Researcher: An arginine on a loop of the target sits between two acidic and two aromatic side chains of the starting antibody Fv. The target is a DUF910 domain-containing protein from Bacillales.

Target: MKTLFEVKQLLKQYGAFIYTRDLDADMQLMQMEMEELHRLGLIERGEFQQAMLVLKREQRAAKMGERAND

Starting Fv: VH: QVQLKQSGAELMKPGASVKISCKATGYTLYDKYIEWVKQRPGHGLEWIGEIDLEKGDTNYNEKFKGKATLTADTSSNTAYMQLSSLTSEDSAVYYCARGGIIVSIFLNPYDTGFWGQGTSVTVSS VL: DIQLTQSPASLSASVGETVTITCRASGNIEDNLAWYQQKQGKSPQLLVYNADFLQDGVPSRFSGSGSGTQYSLKINSLQPEDFGNYYCQHLYTLPWTFGGGTKLELK

Predicted complex (target, then binder):
């Protein structure tokens, strides 16, 4: 699991969808969903860790005011 | 419940400016943006831009830069759109909307996006 | 900017028929697509988000599908209240553009 799209697809399998137009808030909410899924044993540790790495990377990019699309 | 109430219809002369309000009632924990959409008869929907009601940050469709100016009053939870140098091309219904979608397995309660009732702007020739 | 090409522009159908409206994106939008219904004189209403999630309260005769650049809205067994305008919108990258719309009329 390497992309935000793949993380969103995992959340979608459990019926979760988060879109607030605020990328930082979205990443934070998705991390909370993933933490609960893992705590409840619904996703395995490896998949959880990969998803969290993707989300934290994307959250850091959103906070820095990413200009990649300029 | 989140609701969006827009100001009333406007009849304007060419070259004038108009300011449309969109008052948000109810609370969403994370959905702070107000979207603005234009609809001319027979032309469908056009996204104008958005404003964060708390921070005032804006994003504009390039097509509307210089035409539309988005502002917000955090104390009244109200967004505004000003249209400048009006022409007949600006005659349309203008909507505000909350476009956020939050469907959480664990977090309650979140509202899914709502649209205002629309504001008709008519620019006389 | 991502462009959405919606087809057909207009469609006539009878109550009880099944119809499909398509939305083609100029680039991969990774399922970040919404469908809206707008009835005469009313605000648009969300039907489908993330390509195939049905909004609460929307009848199950509506369904969304697709991936990548090709998306569809299907309406099974049309009812009188389904006539109106339909729009797709992508939510992938700014600007959040709409498709040109489809007018669904009673035959």
């Amino acid at each position: 699991m390497k992309t935000l799209f793949e993380v969103k697809q995992l959340l979608k399998q459990y019926g979760a969808f988060i879109y607030t137009r605020d990328l930082d808030a979205d990443m934070q909410l998705m991390q909370m969903e993933m933490e609960e899924l893992h705590r409840l044993g619904l996703i395995e540790r490896g998949e959880f860790q990969q998803a969290m790495l993707v989300l934290k990377r994307e959250q850091r990019a959103a906070k820095m005011g990413e200009r990649a699309n300029d | 419940q989140v609701q969006l109430k827009q100001s009333g219809a406007e009849l304007m002369k060419p070259g004038a400016s108009v300011k449309i309000s969109c008052k948000a009632t109810g609370y969403t924990l994370y959905d702070k943006y107000i979207e603005w959409v234009k609809q001319r008869p027979g032309h469908g929907l056009e996204w104008i831009g958005e404003i964060d009601l708390e921070k005032g940050d804006t994003n504009y469709n390039e097509k509307f830069k210089g035409k539309a100016t988005l502002t917000a009053d955090t104390s009244s939870n109200t967004a505004y759109m000003q249209l400048s140098s009006l022409t007949s091309e600006d005659s349309a219904v203008y909507y505000c909307a909350r476009g956020g979608i939050i469907v959480s397995i664990f977090l309650n309660p979140y509202d899914t996006g709502f649209w205002g009732q629309g504001t008709s702007v008519t620019v006389s020739s | 900017d991502i462009q959405l090409t919606q087809s057909p522009a207009s469609l006539s159908a009878s109550v009880g028929e099944t119809v499909t409206i398509t939305c083609r994106a100029s680039g991969n939008i990774e399922d970040n697509l919404a469908w809206y219904q707008q009835k005469q004189g009313k605000s648009p209403q969300l039907l489908v988000y993330n390509a195939d999630f049905l909004q609460d309260g929307v009848p199950s005769r509506f369904s969304g599908s697709g991936s990548g650049t090709q998306y569809s809205l299907k309406i099974n067994s049309l009812q009188p209240e389904d006539f109106g305008n339909y729009y797709c919108q992508h939510l992938y990258t700014l600007p959040w553009t709409f498709g040109g719309g489809t007018k669904l009329e009673l035959k």

Modeller: That is target Arg21, with each chain numbered sequentially rather than by an antibody scheme. Nearby, heavy CDR3 pairs backbone to backbone with the target strand from Phe17 to Tyr19. All structures and binding effects here are computed predictions, not laboratory measurements.

Researcher: The first mutant combines heavy E35D and light N32D. Heavy Glu35 forms a salt bridge with target Arg21, and light Asn32 grazes target Lys8. Is the pair predicted to improve binding, or is it a liability?

Modeller: It improves predicted binding and becomes the parent sequence. The shorter heavy Asp35 keeps the bridge, while target Asp22 loses both its packing with heavy Tyr33 and its closeness to heavy Asp52. Less charge repulsion may help, but neither edit can be credited alone.

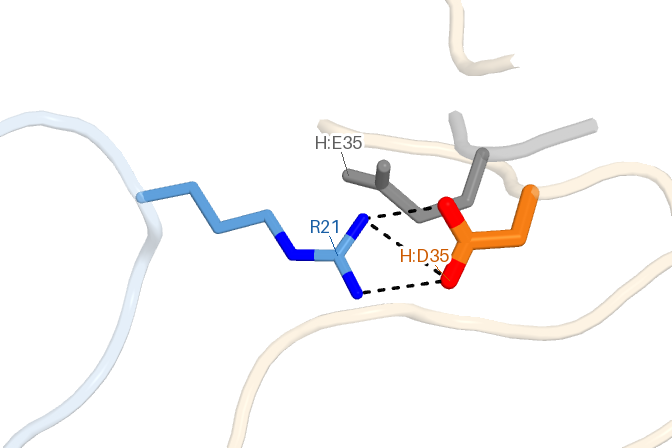
Heavy E35D beside target Arg21, with the old side chain gray, the new one orange and target residues blue. Dashes in these pictures mark polar contacts in a single prediction; the text counts only contacts that most of the models share.

Researcher: Heavy Tyr30 rests on target Leu29, and heavy Ile101 on target Phe17. Does the heavy Y30N, I101Q mutant show enhanced predicted affinity over the parent sequence?

Modeller: No, diminished, so it is dropped. Heavy Asn30 only brushes target Thr20, while heavy Gln101 keeps the packing and the backbone bond to target Tyr19. Both edits reduce hydrophobic surface, so either could be responsible.

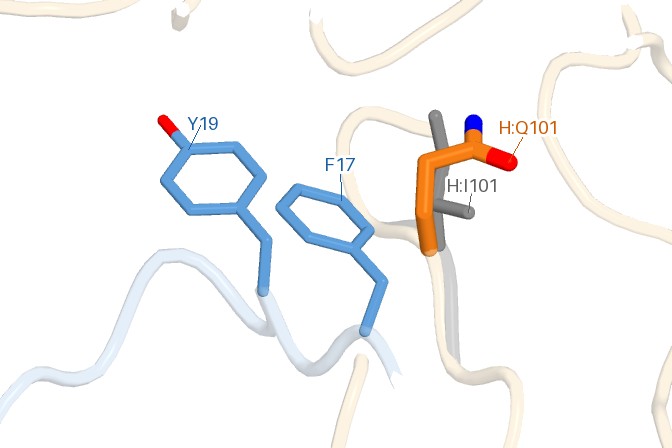
Heavy I101Q with target Phe17 and Tyr19.

Researcher: Take heavy E50Y, I105P and F106D with light F53Y. Heavy Glu50 bridges to target Arg21, heavy Ile105 and Phe106 cover the patch around target Leu37, and light Phe53 touches target Lys12, Gly15 and Phe17. How would you classify the effect?

Modeller: Predicted binding is greatly decreased, and the parent sequence stays. No reliable pose emerges. Losing a salt bridge and placing an acid near target Glu33 and Glu36 are plausible causes, though unseparated.

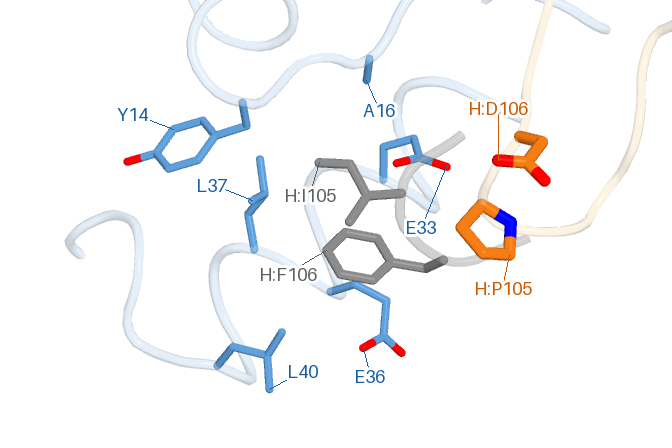
Heavy F106D and I105P laid onto the parent pose, with target Tyr14, Ala16, Glu33, Glu36, Leu37 and Leu40.

Researcher: Heavy Val103 pairs with target Phe17 through its backbone. Does heavy V103W improve binding, or is it a liability?

Modeller: It's a predicted liability and isn't kept. Tryptophan retains the pairing and adds a hydrogen bond to the backbone of target Gly15, but heavy Ile105 loses its backbone bond to target Glu33. The bulky ring may displace the loop.

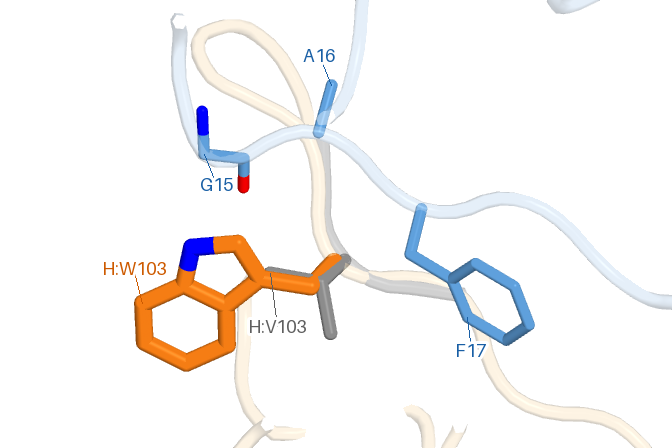
Heavy V103W with target Gly15, Ala16 and Phe17.

Researcher: Does heavy Y30N alone, removing the ring against target Leu29, enhance modelled affinity?

Modeller: No, it's comparable, and tyrosine stays. Asparagine just skims target Thr20 and Leu29, so that packing seems dispensable. This points to heavy I101Q, alone or in combination, for the earlier pair's loss.

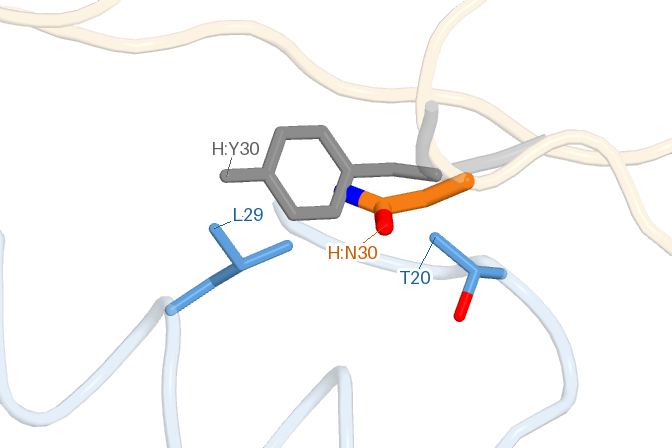
Heavy Y30N with target Thr20 and Leu29.

Researcher: Light Trp96, in CDR3, lies against target Arg21. Is binding increased, decreased or unchanged with light W96Y?

Modeller: Essentially unchanged in the prediction, so it isn't adopted. Tyrosine still covers the arginine, suggesting either ring serves. Backbone hydrogen bonds appear from heavy Gly99 to target Arg21 and light Leu91 to target Tyr19, without evident benefit.

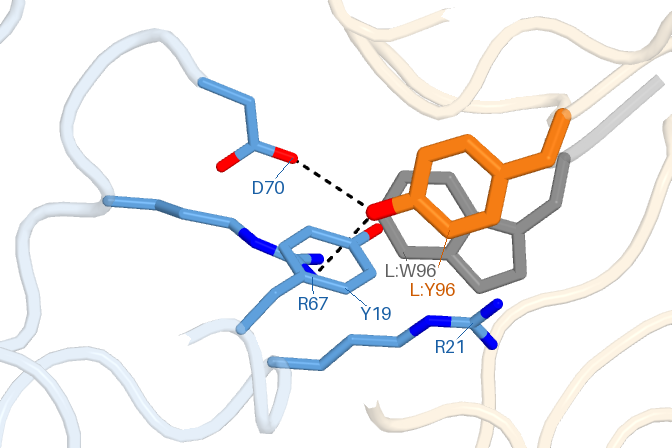
Light W96Y with target Tyr19, Arg21, Arg67 and Asp70.

Researcher: Heavy Phe106 leans on target Glu33, Glu36, Leu37 and Leu40, along a helix. Is heavy F106V an improvement or a liability?

Modeller: It improves computed binding and is carried forward. Valine keeps only the two glutamates, and heavy Ile105 leaves target Tyr14. Fewer contacts don't explain a gain, though a smaller residue might ease crowding in this version of the loop.

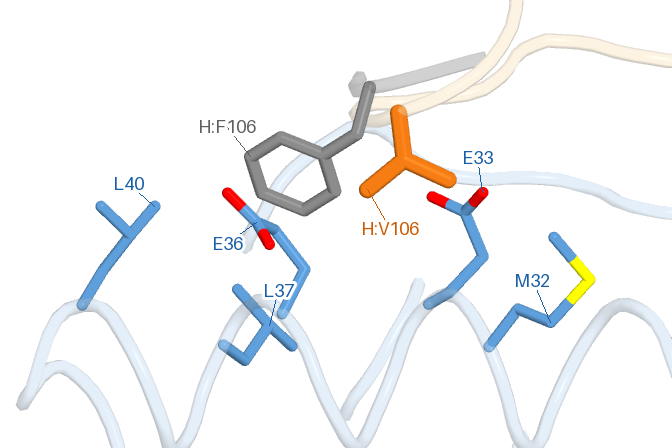
Heavy F106V with target Met32, Glu33, Glu36, Leu37 and Leu40.

Researcher: Heavy Asn108, also in CDR3, has no lasting target contact. Does the heavy N108G mutant show enhanced affinity?

Modeller: Yes, predicted affinity is enhanced, and this becomes the parent sequence. Glycine makes no lasting contact either. Its backbone freedom may help the loop settle.

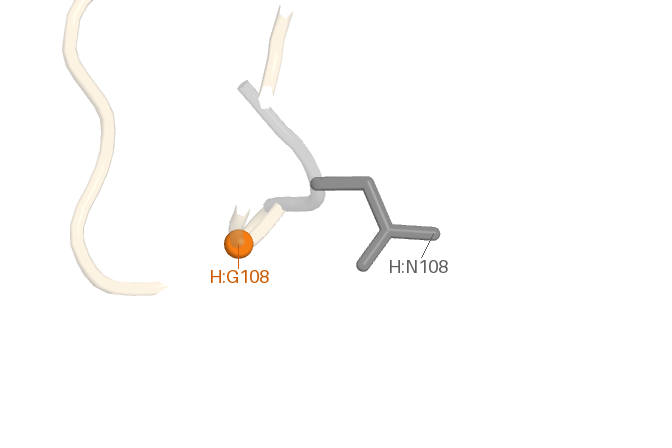
Heavy N108G, with no target residue near enough to draw.

Researcher: Heavy Gly100 lightly touches target Tyr19 and Thr20. Classify the effect of heavy G100D.

Modeller: Modelled binding is decreased, so glycine stays. Aspartate presses against target Thr20, but may pay for burying an unpaired charge or constraining the backbone beside the strand pairing.

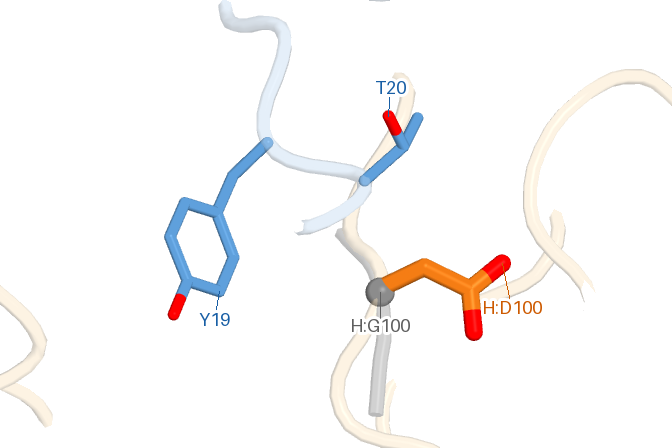
Heavy G100D with target Tyr19 and Thr20.

Researcher: Light Asn50, in CDR2, contacts target Lys12 and Phe17, with a backbone bond to that lysine. Does light N50Y help binding or hurt it?

Modeller: It's predicted to help and joins the parent sequence. Tyrosine keeps those contacts, reaches target Lys8 and hydrogen-bonds to target Gln9. Light Asp31 also bonds to that glutamine, and light Asp32 gains a salt bridge with target Lys8. The longer side chain probably engages more of this helix.

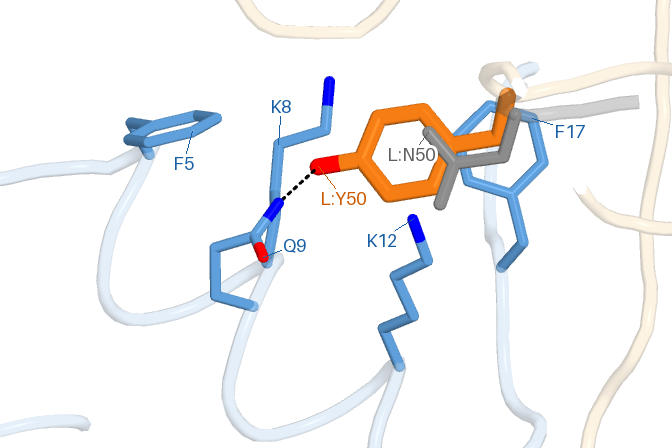
Light N50Y with target Phe5, Lys8, Gln9, Lys12 and Phe17.

Researcher: Consider heavy D31N, I105P, V106F and P109I. Heavy Asp31 and Pro109 lack stable contacts, heavy Ile105 touches target Glu33 and Leu37, and heavy Val106 meets target Met32, Glu33 and Glu36. Is predicted affinity enhanced?

Modeller: Yes, enhanced, and all four are kept. Heavy Pro105 sits on target Gly15 and Ala16, while heavy Phe106 reaches target Tyr14, Glu33, Leu37, Leu40 and Leu42. Heavy Leu107 gains packing and a backbone bond to target Glu33. Heavy Asn31 remains free, and heavy Ile109 grazes target Leu29. Heavy Ser104 loses its bond to target Glu33, and light Tyr50 its packing on target Lys8 and bond to target Gln9.

Proline may reshape the loop so phenylalanine fits the hydrophobic patch, though no edit is isolated. Its presence in the earlier, much poorer mutant suggests that its neighbours matter.

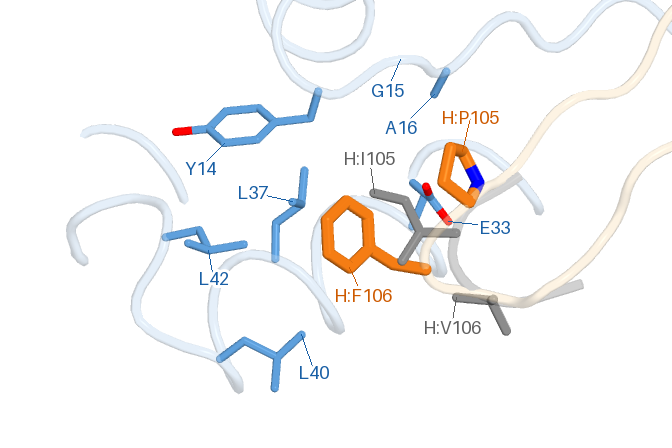
Heavy V106F and I105P with target Tyr14, Gly15, Ala16, Glu33, Leu37, Leu40 and Leu42.

Researcher: Light Leu94, in CDR3, doesn't consistently touch the target. How does light L94F classify?

Modeller: Predicted binding is about unchanged, and leucine stays. Phenylalanine finds no steady partner either. A salt bridge between heavy Lys55 and target Asp22 disappears at no apparent cost.

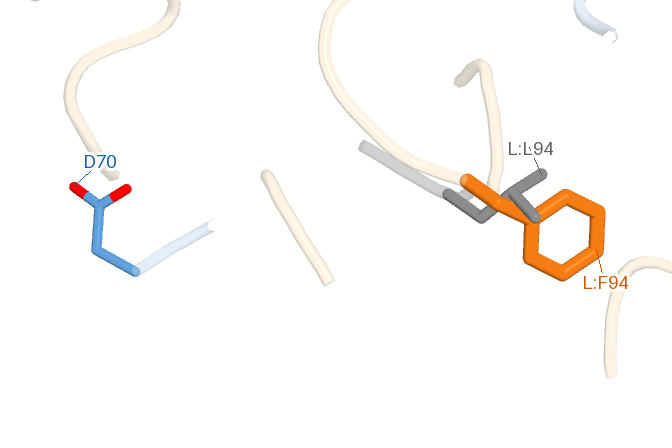
Light L94F with target Asp70.

Researcher: Now heavy D35E and G99M with light Y50N and W96Y. Heavy Asp35, the heavy Gly99 backbone and light Trp96 all hold target Arg21, while light Tyr50 meets target Lys8, Lys12 and Phe17. Improvement or liability?

Modeller: A predicted liability, so the parent sequence stands. Heavy Glu35 keeps the salt bridge, and light Tyr96 hydrogen-bonds to target Tyr19 and Arg21. However, heavy Met99 lacks the backbone bond to that arginine, and light Asn50 makes less contact with the helix. Undoing light N50Y probably contributes, but the other edits may too.

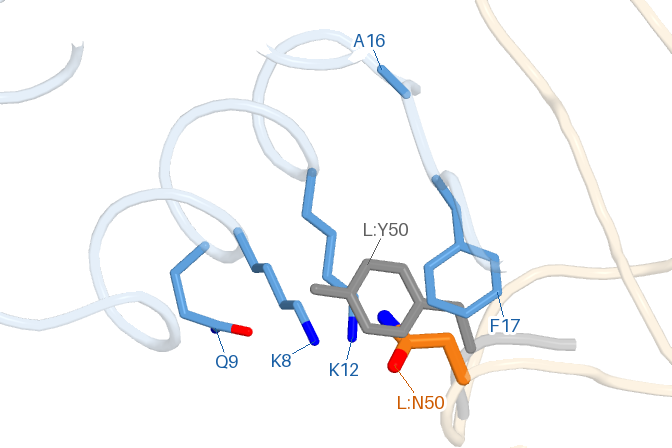
Light Y50N with target Lys8, Gln9, Lys12, Ala16 and Phe17.

Researcher: Light Gln55, in CDR2, has no persistent target contact. Does light Q55A enhance computed affinity?

Modeller: No, it's comparable and isn't retained. Alanine is likewise uninvolved, which may be why little changes, although light Phe53 comes off target Phe17.

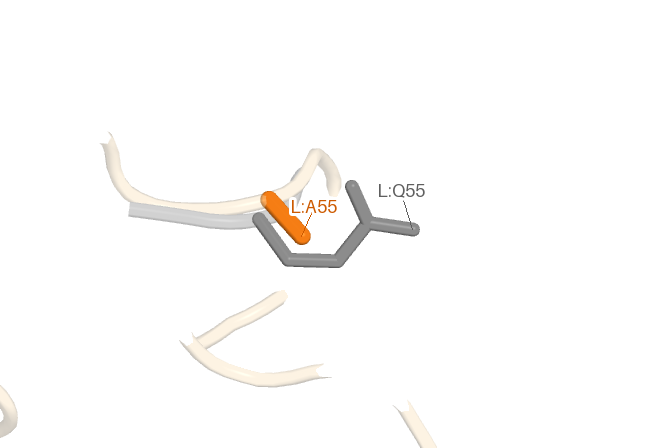
Light Q55A, with no target residue within drawing range.

Researcher: Light Tyr49, a framework residue, rests against target Phe17. Classify light Y49F.

Modeller: Expected binding is roughly unchanged, so tyrosine remains. Phenylalanine makes the same contact, suggesting the hydroxyl is unnecessary. Light Tyr50 and Phe53 gain contacts, while light Leu91 loses target Phe17.

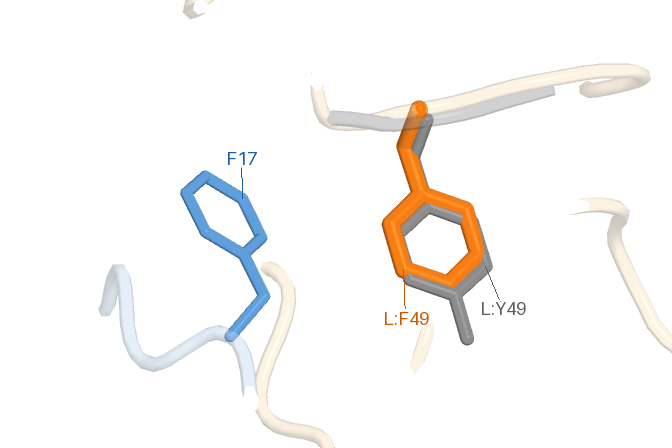
Light Y49F with target Phe17.

Researcher: Which design is best overall?

Modeller: The one carrying heavy D31N, E35D, I105P, N108G and P109I with light N32D and N50Y. Heavy position 106 is back to phenylalanine. Its predicted binding is far better than the starting Fv's, and its interface is modelled confidently.

Final Fv: VH: QVQLKQSGAELMKPGASVKISCKATGYTLYNKYIDWVKQRPGHGLEWIGEIDLEKGDTNYNEKFKGKATLTADTSSNTAYMQLSSLTSEDSAVYYCARGGIIVSPFLGIYDTGFWGQGTSVTVSS VL: DIQLTQSPASLSASVGETVTITCRASGNIEDDLAWYQQKQGKSPQLLVYYADFLQDGVPSRFSGSGSGTQYSLKINSLQPEDFGNYYCQHLYTLPWTFGGGTKLELK

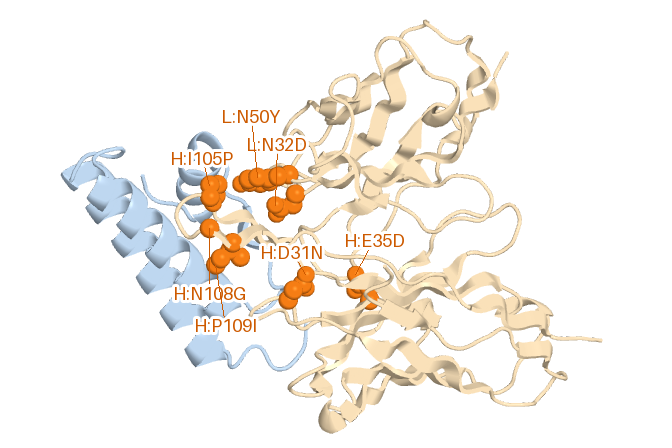
The final complex, with the target pale blue, the binder pale orange and side chains that differ from the start as orange spheres.

Researcher: What does this target want from a binder?

Modeller: Around target Arg21, the predictions favor acids at heavy 35 and 50, with aromatic rings at heavy 33 and light 96. Along the target strand, they favor backbone pairing through heavy Ile101 and Val103, with glycine at heavy 100. Target Phe17 and the Lys8 to Lys12 helix suit aromatics at light 49, 50 and 53, especially Tyr50, with acids nearby.

For the hydrophobic patch around target Leu37, they favor a nonpolar residue at heavy 106: valine beside heavy Ile105, or phenylalanine in the loop containing heavy Pro105. Glycine at heavy 108 helps without a steady contact.

They disfavor tryptophan at heavy 103, aspartate at heavy 100 and probably glutamine at heavy 101. Putting an acid at heavy 106 or removing the one at heavy 50 also looks risky, though that evidence comes only from a combined mutant.